Substitutions in a minibinder against a CHAD domain-containing protein

Target, a CHAD domain-containing protein: MKAASLKEIKTELNHRSTQELLELCLRLSKFKKENKELLTYLLFESADEESFIQSIKTKVDADFETINTKTFFYIKKSIRKILRELKKFIRYSQNKETEVELLLYFCQKLKDFKPAIKRNTTLTNLYNRQLDYISKKVETLHEDLQYDYKLELDELGKM

Starting minibinder: MKKKVSDLTPKQRRALFIEVADILKDYRADIKKNGYVDLAVFEDLFGYYNVDPYDALREHFKAVQ

Predicted structure:
């Protein structure tokens, strides 16, 4: 089956009733977890971005506490998964400030993590890549925000 | 606008392949059991270099032959 264009989809959606659109949204939400999560953000979180940020930070805290620290093999797999999920949530908000705030928080958790991540080259490289990415993103923010985030970046520091 | 490995400097290519090898080592048991690894495990690495995932893996395996 060939997918219709966005223009064709928009035209057909404009002919649908409110109840029909509701049922389409519900079916899309049931189809994939990511669709449900995105709709949850749009309906319940987008009006209070600070609350969204705090909820994600709390999840990051919990995820870090559950890491199996017996070997760097387990630590690496867990940290990669945490980062992938964090970037997924960031994508839902499309807010540059949220992205910088959450990635800085993640980097602080890594820096404070025991055993020290600097003992593992893969984790050190992952950490430094995030700092490089965040530095570039801070440059795209409003000037009023850049100073404080640049200070946080300096305090974190490359490993 | 994804790059190919050939667009990277020799230093970047070496760093990329070292880390690809490390990730594959970490997932060796999963690959043996399932016959594949989820490309999502490379998202951060390949995103940083802005490289095409298929090209990067293909060129990595050529280099280790």

All structures and binding outcomes here were computed rather than measured.

1. The first round tested E43A+D44N in the binder's second helix. Glu43 had only grazed target Arg84, whereas Asp44 had rested against target Leu83, formed salt bridges with Lys87 and Arg129, and hydrogen-bonded to Gln130. The predicted result was poorer binding, and the starting design was kept. Asn44 retained only the Leu83 contact, and Ala43 had no lasting partner. Losing the negative charge between two basic target residues was the likely cause, although this round could not separate the substitutions.

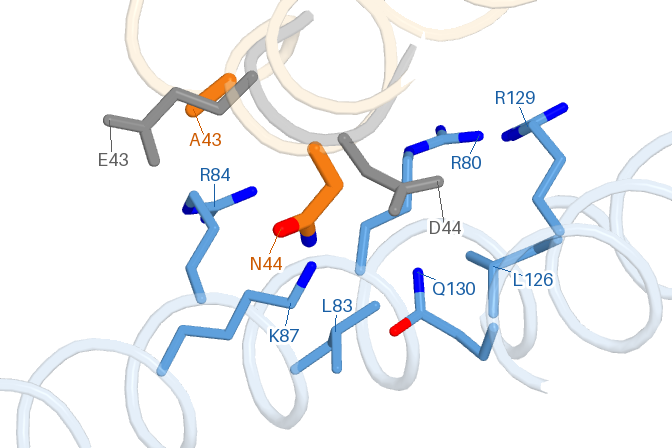
E43A+D44N, with old side chains in gray, new ones in orange and target residues in blue, including Leu83, Arg84, Lys87, Arg129 and Gln130. These views use one predicted model apiece and draw its polar contacts as dashes; the text counts only contacts that most of the models share.

2. Y48Q replaced a second-helix tyrosine that had lain against target Arg129 and hydrogen-bonded to target Asp132. When it was introduced, predicted binding declined sharply, and it was discarded. The variant could not be placed reliably on the target. Glutamine can form hydrogen bonds, but it probably lacked the reach and broad aromatic face that suited tyrosine to this site.

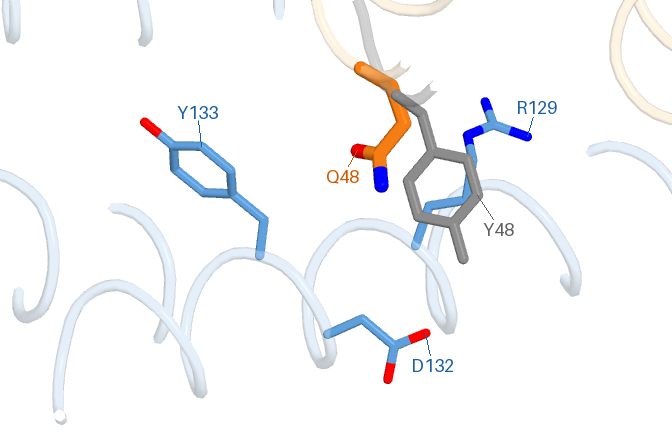
Y48Q beside target Arg129, Asp132 and Tyr133.

3. E19W changed a first-helix glutamate that had formed a salt bridge with target Arg129. Modeling suggested that the binder lost affinity, so Glu19 stayed. The tryptophan lay against target Thr121, Thr122 and Asn125, while binder Asp22 gained packing against Thr122 but lost its salt bridge to target Lys76. The added surface contact apparently did not repay the lost charge pairing.

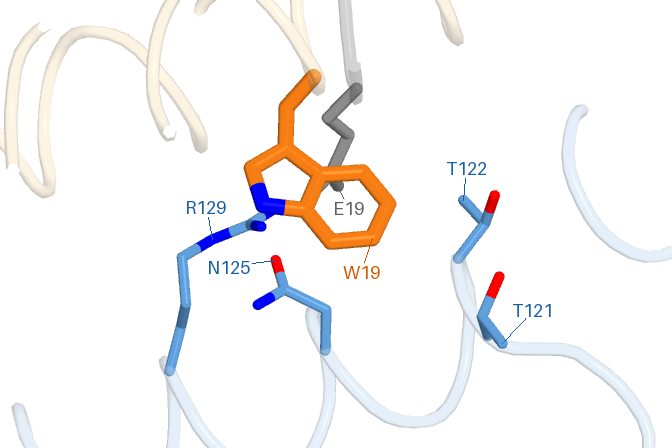
E19W with target Thr121, Thr122, Asn125 and Arg129.

4. L45Y enlarged a second-helix leucine that had made only marginal contact with target Arg129. The change was predicted to hurt binding badly and was dropped. No dependable bound arrangement emerged, and the old contact was too slight to explain this. The larger ring may have crowded the interface or disturbed the binder's own packing.

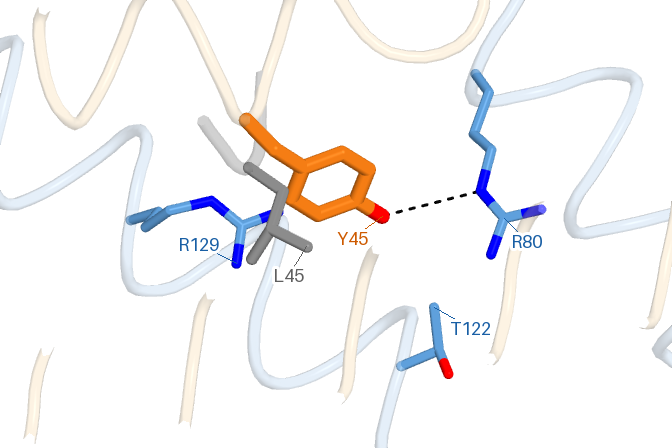
L45Y with target Arg80, Thr122 and Arg129.

5. E43Y+Y48R altered both the binder glutamate that had brushed target Arg84 and the tyrosine that had engaged target Arg129 and Asp132. The computed verdict was much poorer binding, and neither substitution was kept. The complex was too uncertain for new contacts to be read. Removing an acid and adding an arginine plausibly worked against this basic surface, though the share of each was unknown.

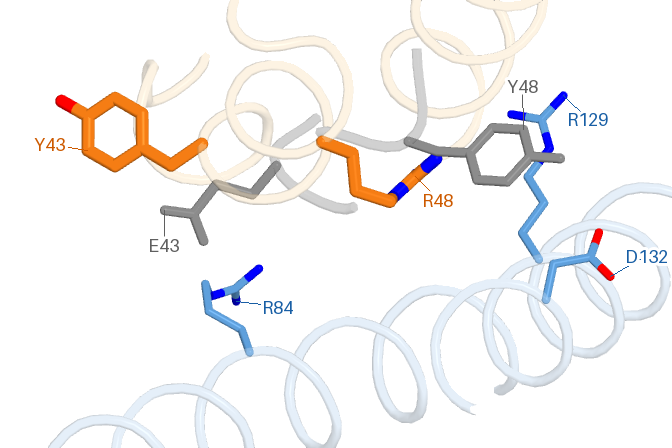
E43Y+Y48R near target Arg84, Arg129 and Asp132.

6. D44N, this time alone, revisited the binder aspartate that had contacted target Leu83, Lys87, Arg129 and Gln130. With it in the best design so far, modeled binding declined, so Asp44 was retained. Asn44 still touched Leu83, but the salt bridges and the hydrogen bond were gone. Because asparagine is nearly the same size as aspartate, the comparison pointed to the charged carboxylate as the useful feature. It also showed that the setback in round 1 could have arisen without E43A.

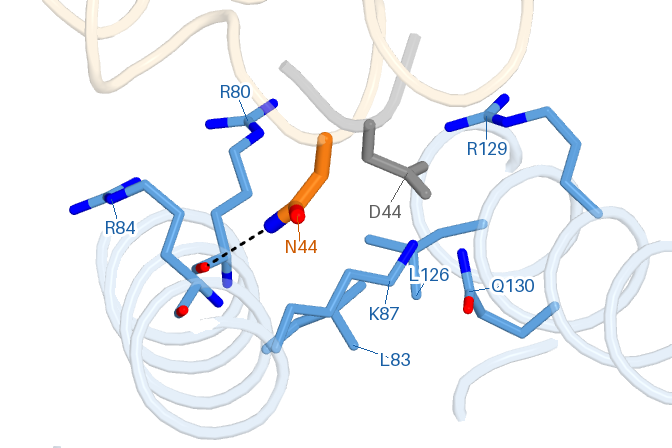
D44N among target residues including Leu83, Lys87, Arg129 and Gln130.

7. A40P put proline in place of a second-helix alanine that had lightly touched target Arg84. The modeled binder retained about the same affinity, and the substitution was not adopted. Pro40 made the same faint contact, suggesting that its compact ring was accommodated without offering the target anything new.

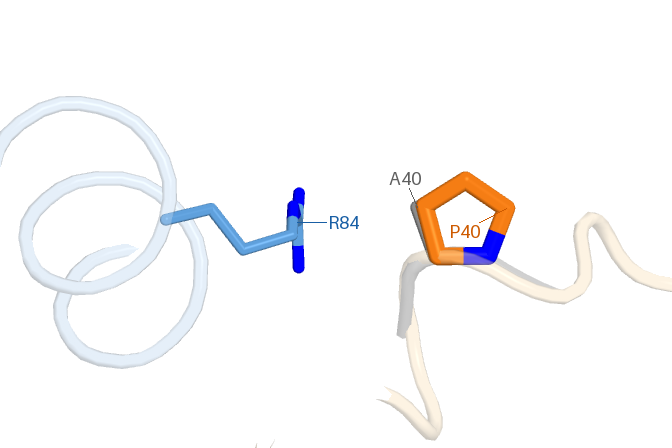
A40P next to target Arg84.

8. E43G+D44S shortened binder Glu43, which had skimmed target Arg84, and Asp44, which had bridged target Lys87 and Arg129 while contacting Leu83 and Gln130. The pair was predicted to hurt binding severely and was rejected. No trustworthy placement was found. Both negative charges were gone, and glycine may also have loosened the second helix, so several causes were possible.

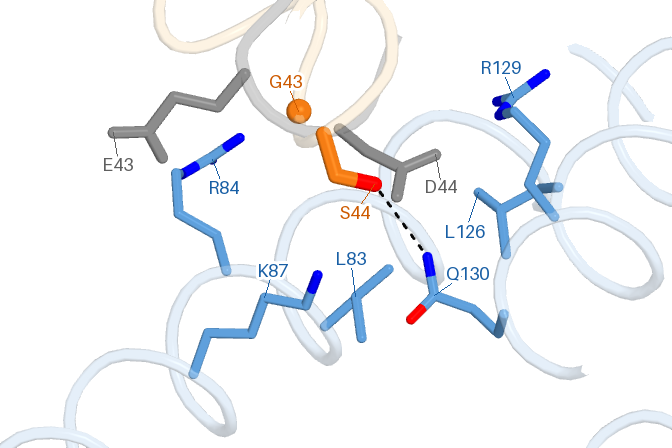
E43G+D44S with target residues including Arg84, Lys87, Arg129 and Gln130.

9. E43K+D44S again replaced the binder aspartate paired with target Lys87 and Arg129, now with lysine at the neighboring position by target Arg84. The prediction came out as much poorer binding, leaving the starting design in place. The binding geometry was again unresolved. Lysine suits helices better than glycine, so the loss of acidic side chains was the simpler explanation for both rounds, with repulsion from Arg84 perhaps adding to it here.

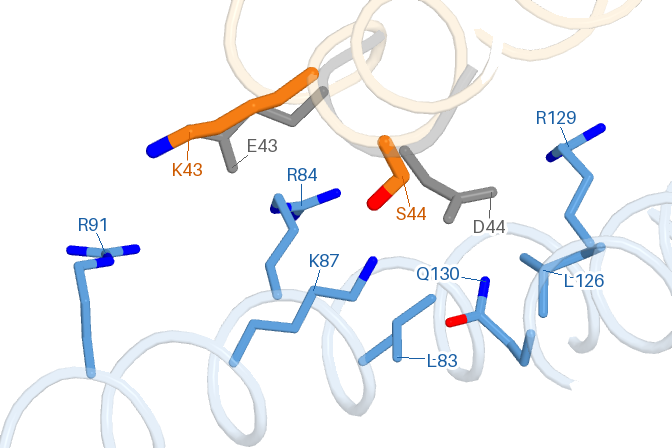
E43K+D44S laid onto the earlier design's pose, near target Arg84, Lys87, Arg91 and Arg129.

10. H60Y changed a histidine in the binder's third helix that had no persistent contact with the target. When it was introduced, predicted binding held steady, and the best design so far was unchanged. Tyr60 found no partner either, probably because the position lay too far from the interface.

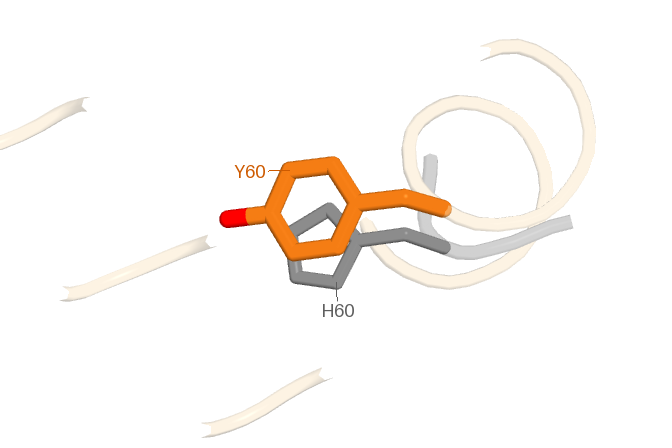
H60Y, with no target residue near enough to draw.

11. K25N removed a positive charge from the first helix, at a lysine that had not consistently touched the target. Modeling indicated that the binder roughly kept its affinity, and Lys25 stayed. Asn25 was equally unengaged. Making the binder more negative overall therefore seemed insufficient when the change occurred at a position with no partner.

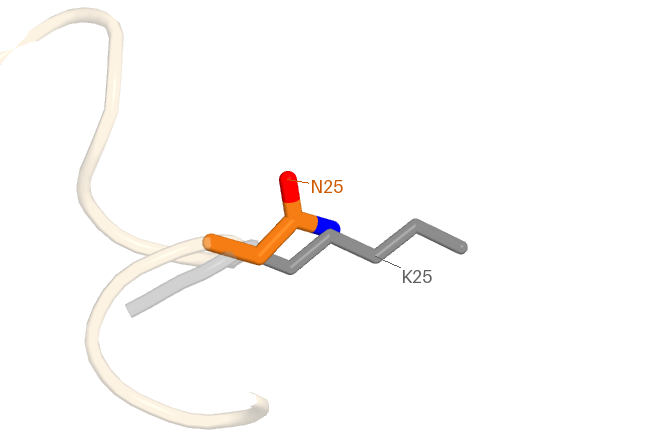
K25N, with no target residue within drawing distance.

12. D30E lengthened a first-helix aspartate that had formed a salt bridge with target Lys77. The change helped predicted binding, and this variant became the best design so far. Glu30 paired with the same lysine, so no new contact explained the gain. The extra methylene group may have let the carboxylate meet Lys77 at a more comfortable distance or angle.

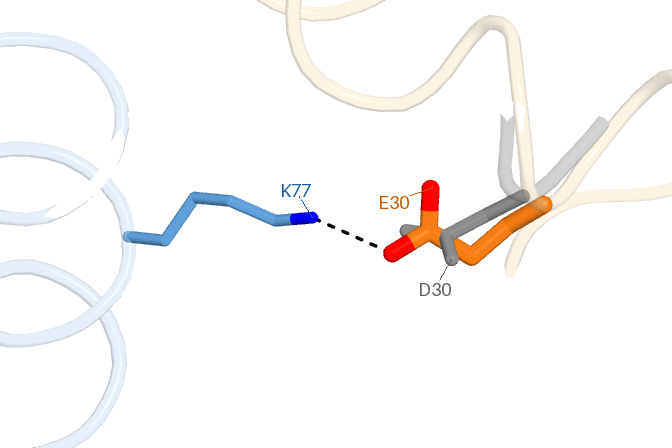
D30E beside target Lys77.

13. N34L+V41P was added to the D30E design. Asn34, in the first helix, had lacked a stable target contact, and Val41, in the second, had just brushed target Arg80 and Arg84. The computed outcome was greatly improved binding, and both substitutions were carried forward. Leu34 remained unengaged and Pro41 kept the same light contacts, but other positions gained. Binder Asp26 formed a backbone hydrogen bond with target Lys77, while binder Ala40 formed one with target Arg84 and settled against it. A subtle adjustment of the helices could account for this, though neither substitution was tested alone and neither could take the credit.

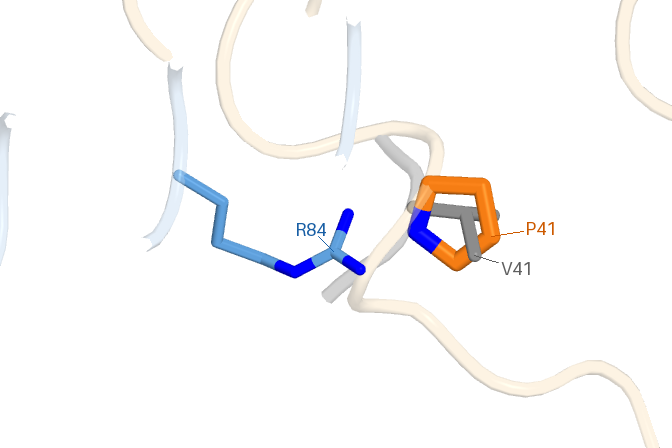
V41P beside target Arg84.

14. I23T+Y48E was made on the design carrying D30E+N34L+V41P. Binder Ile23 had been in slight contact with target Arg80, and Tyr48 had leaned on target Arg129 while hydrogen-bonding to Asp132. Once the pair was introduced, predicted binding fell steeply, and it was set aside. There was no credible bound structure to inspect. An acid near Arg129 might look attractive, but it removed the ring and may have repelled Asp132, while Thr23 could separately have weakened hydrophobic packing.

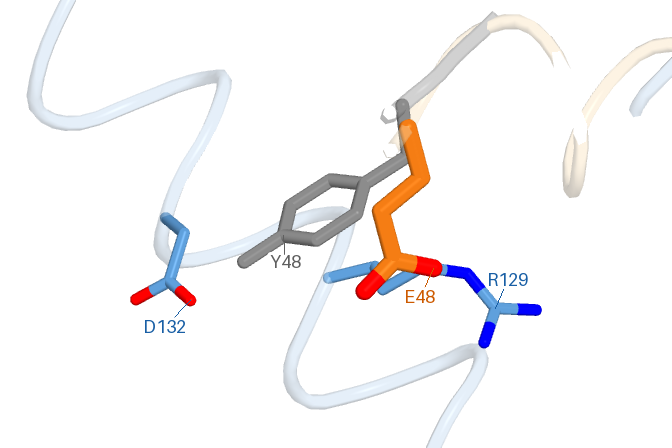
Y48E laid onto the earlier design's pose, with target Arg129 and Asp132.

15. E19D+E43F changed binder Glu19, which had paired with target Arg129, and Glu43, which by now rested against target Arg84. Modeling suggested a large loss of affinity, and both glutamates were retained. The binder's position on the target became uncertain. Aspartate may have been too short to reach Arg129, or phenylalanine may have fitted poorly beside Arg84, but the round did not distinguish these possibilities.

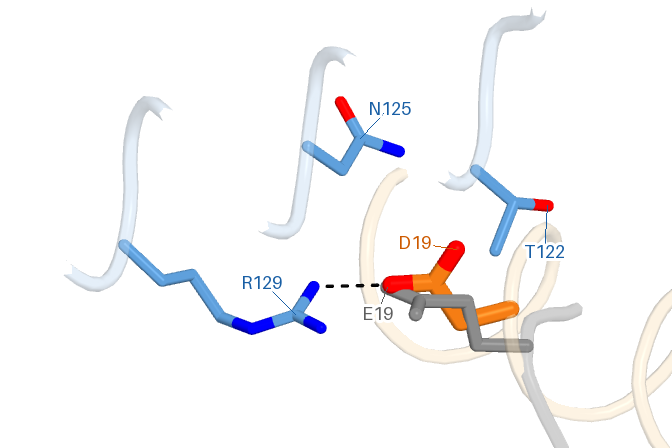
E19D with target Thr122, Asn125 and Arg129.

16. Y48R, on its own, replaced the binder tyrosine that had contacted target Arg129 and Asp132. The change hurt predicted binding greatly and was not kept. It yielded no reliable complex, as in round 5, and this time no second substitution could be blamed. Arginine could in principle pair with Asp132, but losing the aromatic ring and placing a like charge beside Arg129 probably outweighed any such benefit.

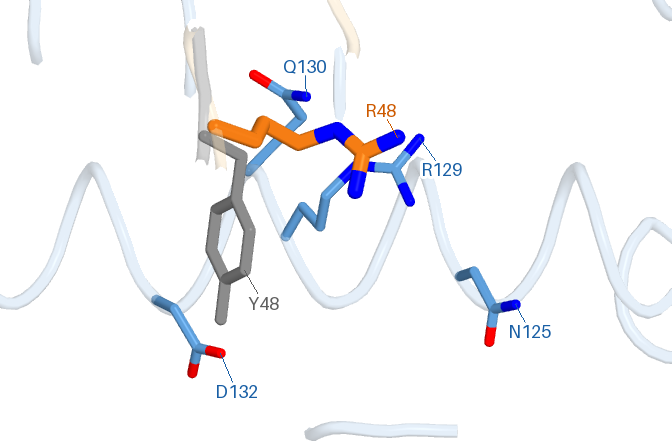
Y48R laid onto the earlier design's pose, with target Asn125, Arg129, Gln130 and Asp132.

17. D26V replaced a first-helix aspartate that had touched target Phe73, formed salt bridges with Lys76 and Arg80, and shared a backbone hydrogen bond with Lys77. The modeled result was far poorer binding, so Asp26 stayed. Val26 sat against Phe73 and Lys77 but made none of the polar interactions. Binder Asp22 and Ile23 also gained packing against target Thr122 and Arg80, respectively. As in round 3, extra packing seemed a poor exchange for well-placed salt bridges.

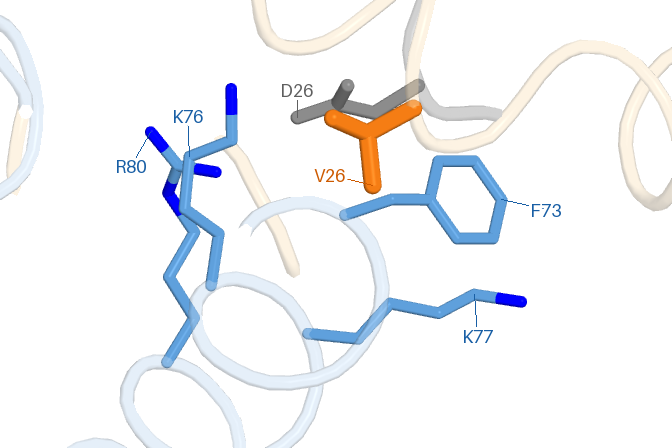
D26V with target Phe73, Lys76, Lys77 and Arg80.

18. A40I enlarged the binder alanine that, since round 13, had nestled against target Arg84 and made a backbone hydrogen bond to it. When it entered the best design so far, predicted binding dropped markedly, and it was rejected. Ile40 reached target Arg84, Lys87 and Arg91 but lost the hydrogen bond. Elsewhere, binder Glu19 gained a salt bridge to target Arg80, and binder Asp26 and Tyr27 gained packing against target Lys77 and Arg84, respectively. However, binder Asp22 lost its hydrogen bond to target Thr122, and Asp26 lost both its contact with target Phe73 and its backbone hydrogen bond to Lys77. The bulky side chain probably shifted the whole binder into a less favorable fit.

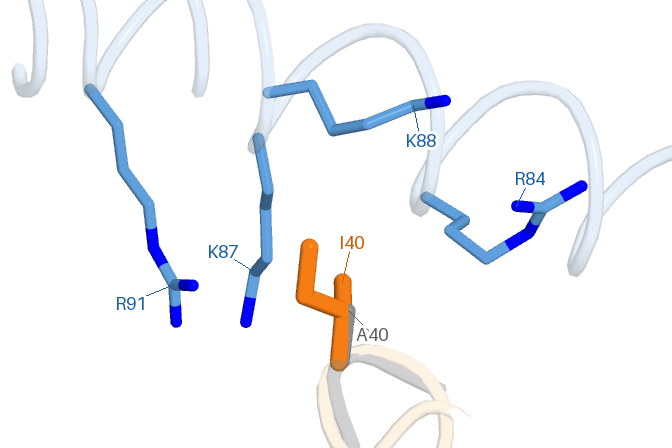
A40I with the old binder laid onto the new pose, showing target Arg84, Lys87, Lys88 and Arg91.

19. D22K+Y48D altered both contacting helices. Binder Asp22 had formed salt bridges with target Lys76 and Arg80 and a hydrogen bond with Thr122, while Tyr48 had engaged target Arg129 and Asp132. The combination was predicted to damage binding heavily and was discarded. No convincing placement remained. Lys22 probably faced repulsion from the aspartate's former basic partners, and Asp48 traded the ring for an acid near Asp132, so either could have contributed.

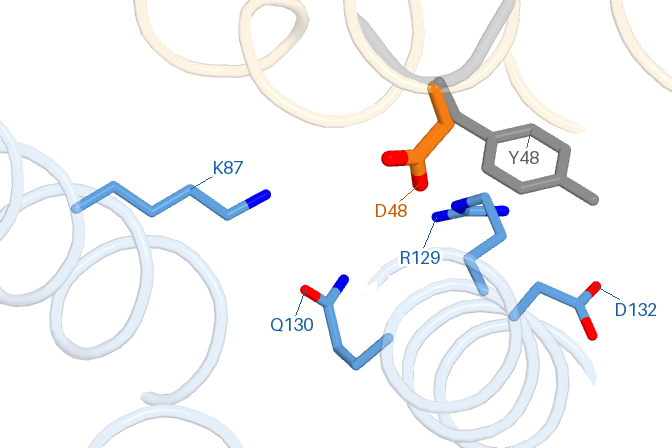
Y48D laid onto the earlier design's pose, with target Lys87, Arg129, Gln130 and Asp132.

The best design overall carried D30E+N34L+V41P. It had a confidently modeled interface and was predicted to bind far better than the starting minibinder.

Final sequence: MKKKVSDLTPKQRRALFIEVADILKDYRAEIKKLGYVDLAPFEDLFGYYNVDPYDALREHFKAVQ

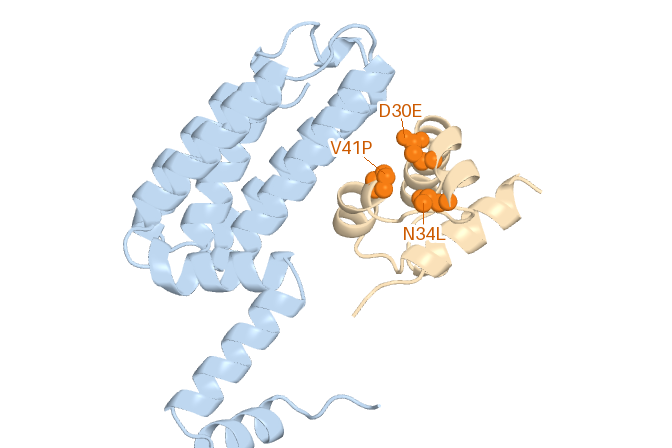
The whole final complex, with the target in pale blue, the binder in pale orange and the side chains changed by D30E+N34L+V41P as orange spheres.

The predictions favored a binder that met this target's basic, helical surface with precisely placed acids. On the binder's first helix, Glu19 paired with target Arg129, Asp22 and Asp26 with target Lys76 and Arg80, and Glu30 with target Lys77, against which binder Tyr27 also rested. Glutamate was preferred to aspartate at position 30. On the second helix, the predictions favored a carboxylate at position 44 for target Lys87 and Arg129, and tyrosine at position 48 to lie against Arg129 and hydrogen-bond to target Asp132. They also favored a compact residue at position 40, which joined binder Glu43 against target Arg84. Leu34 and Pro41 were favored as a pair, apparently through their effect on other contacts.

The changes to avoid, by these predictions, were neutralizing binder Asp44, exchanging the salt bridges of Glu19 or Asp26 for hydrophobic contact, replacing Tyr48 with a nonaromatic polar or charged residue, and introducing bulk such as isoleucine at position 40 or tyrosine at position 45. Every variant that added a positive charge at the interface also fared much worse in the models, although only Y48R was tested alone.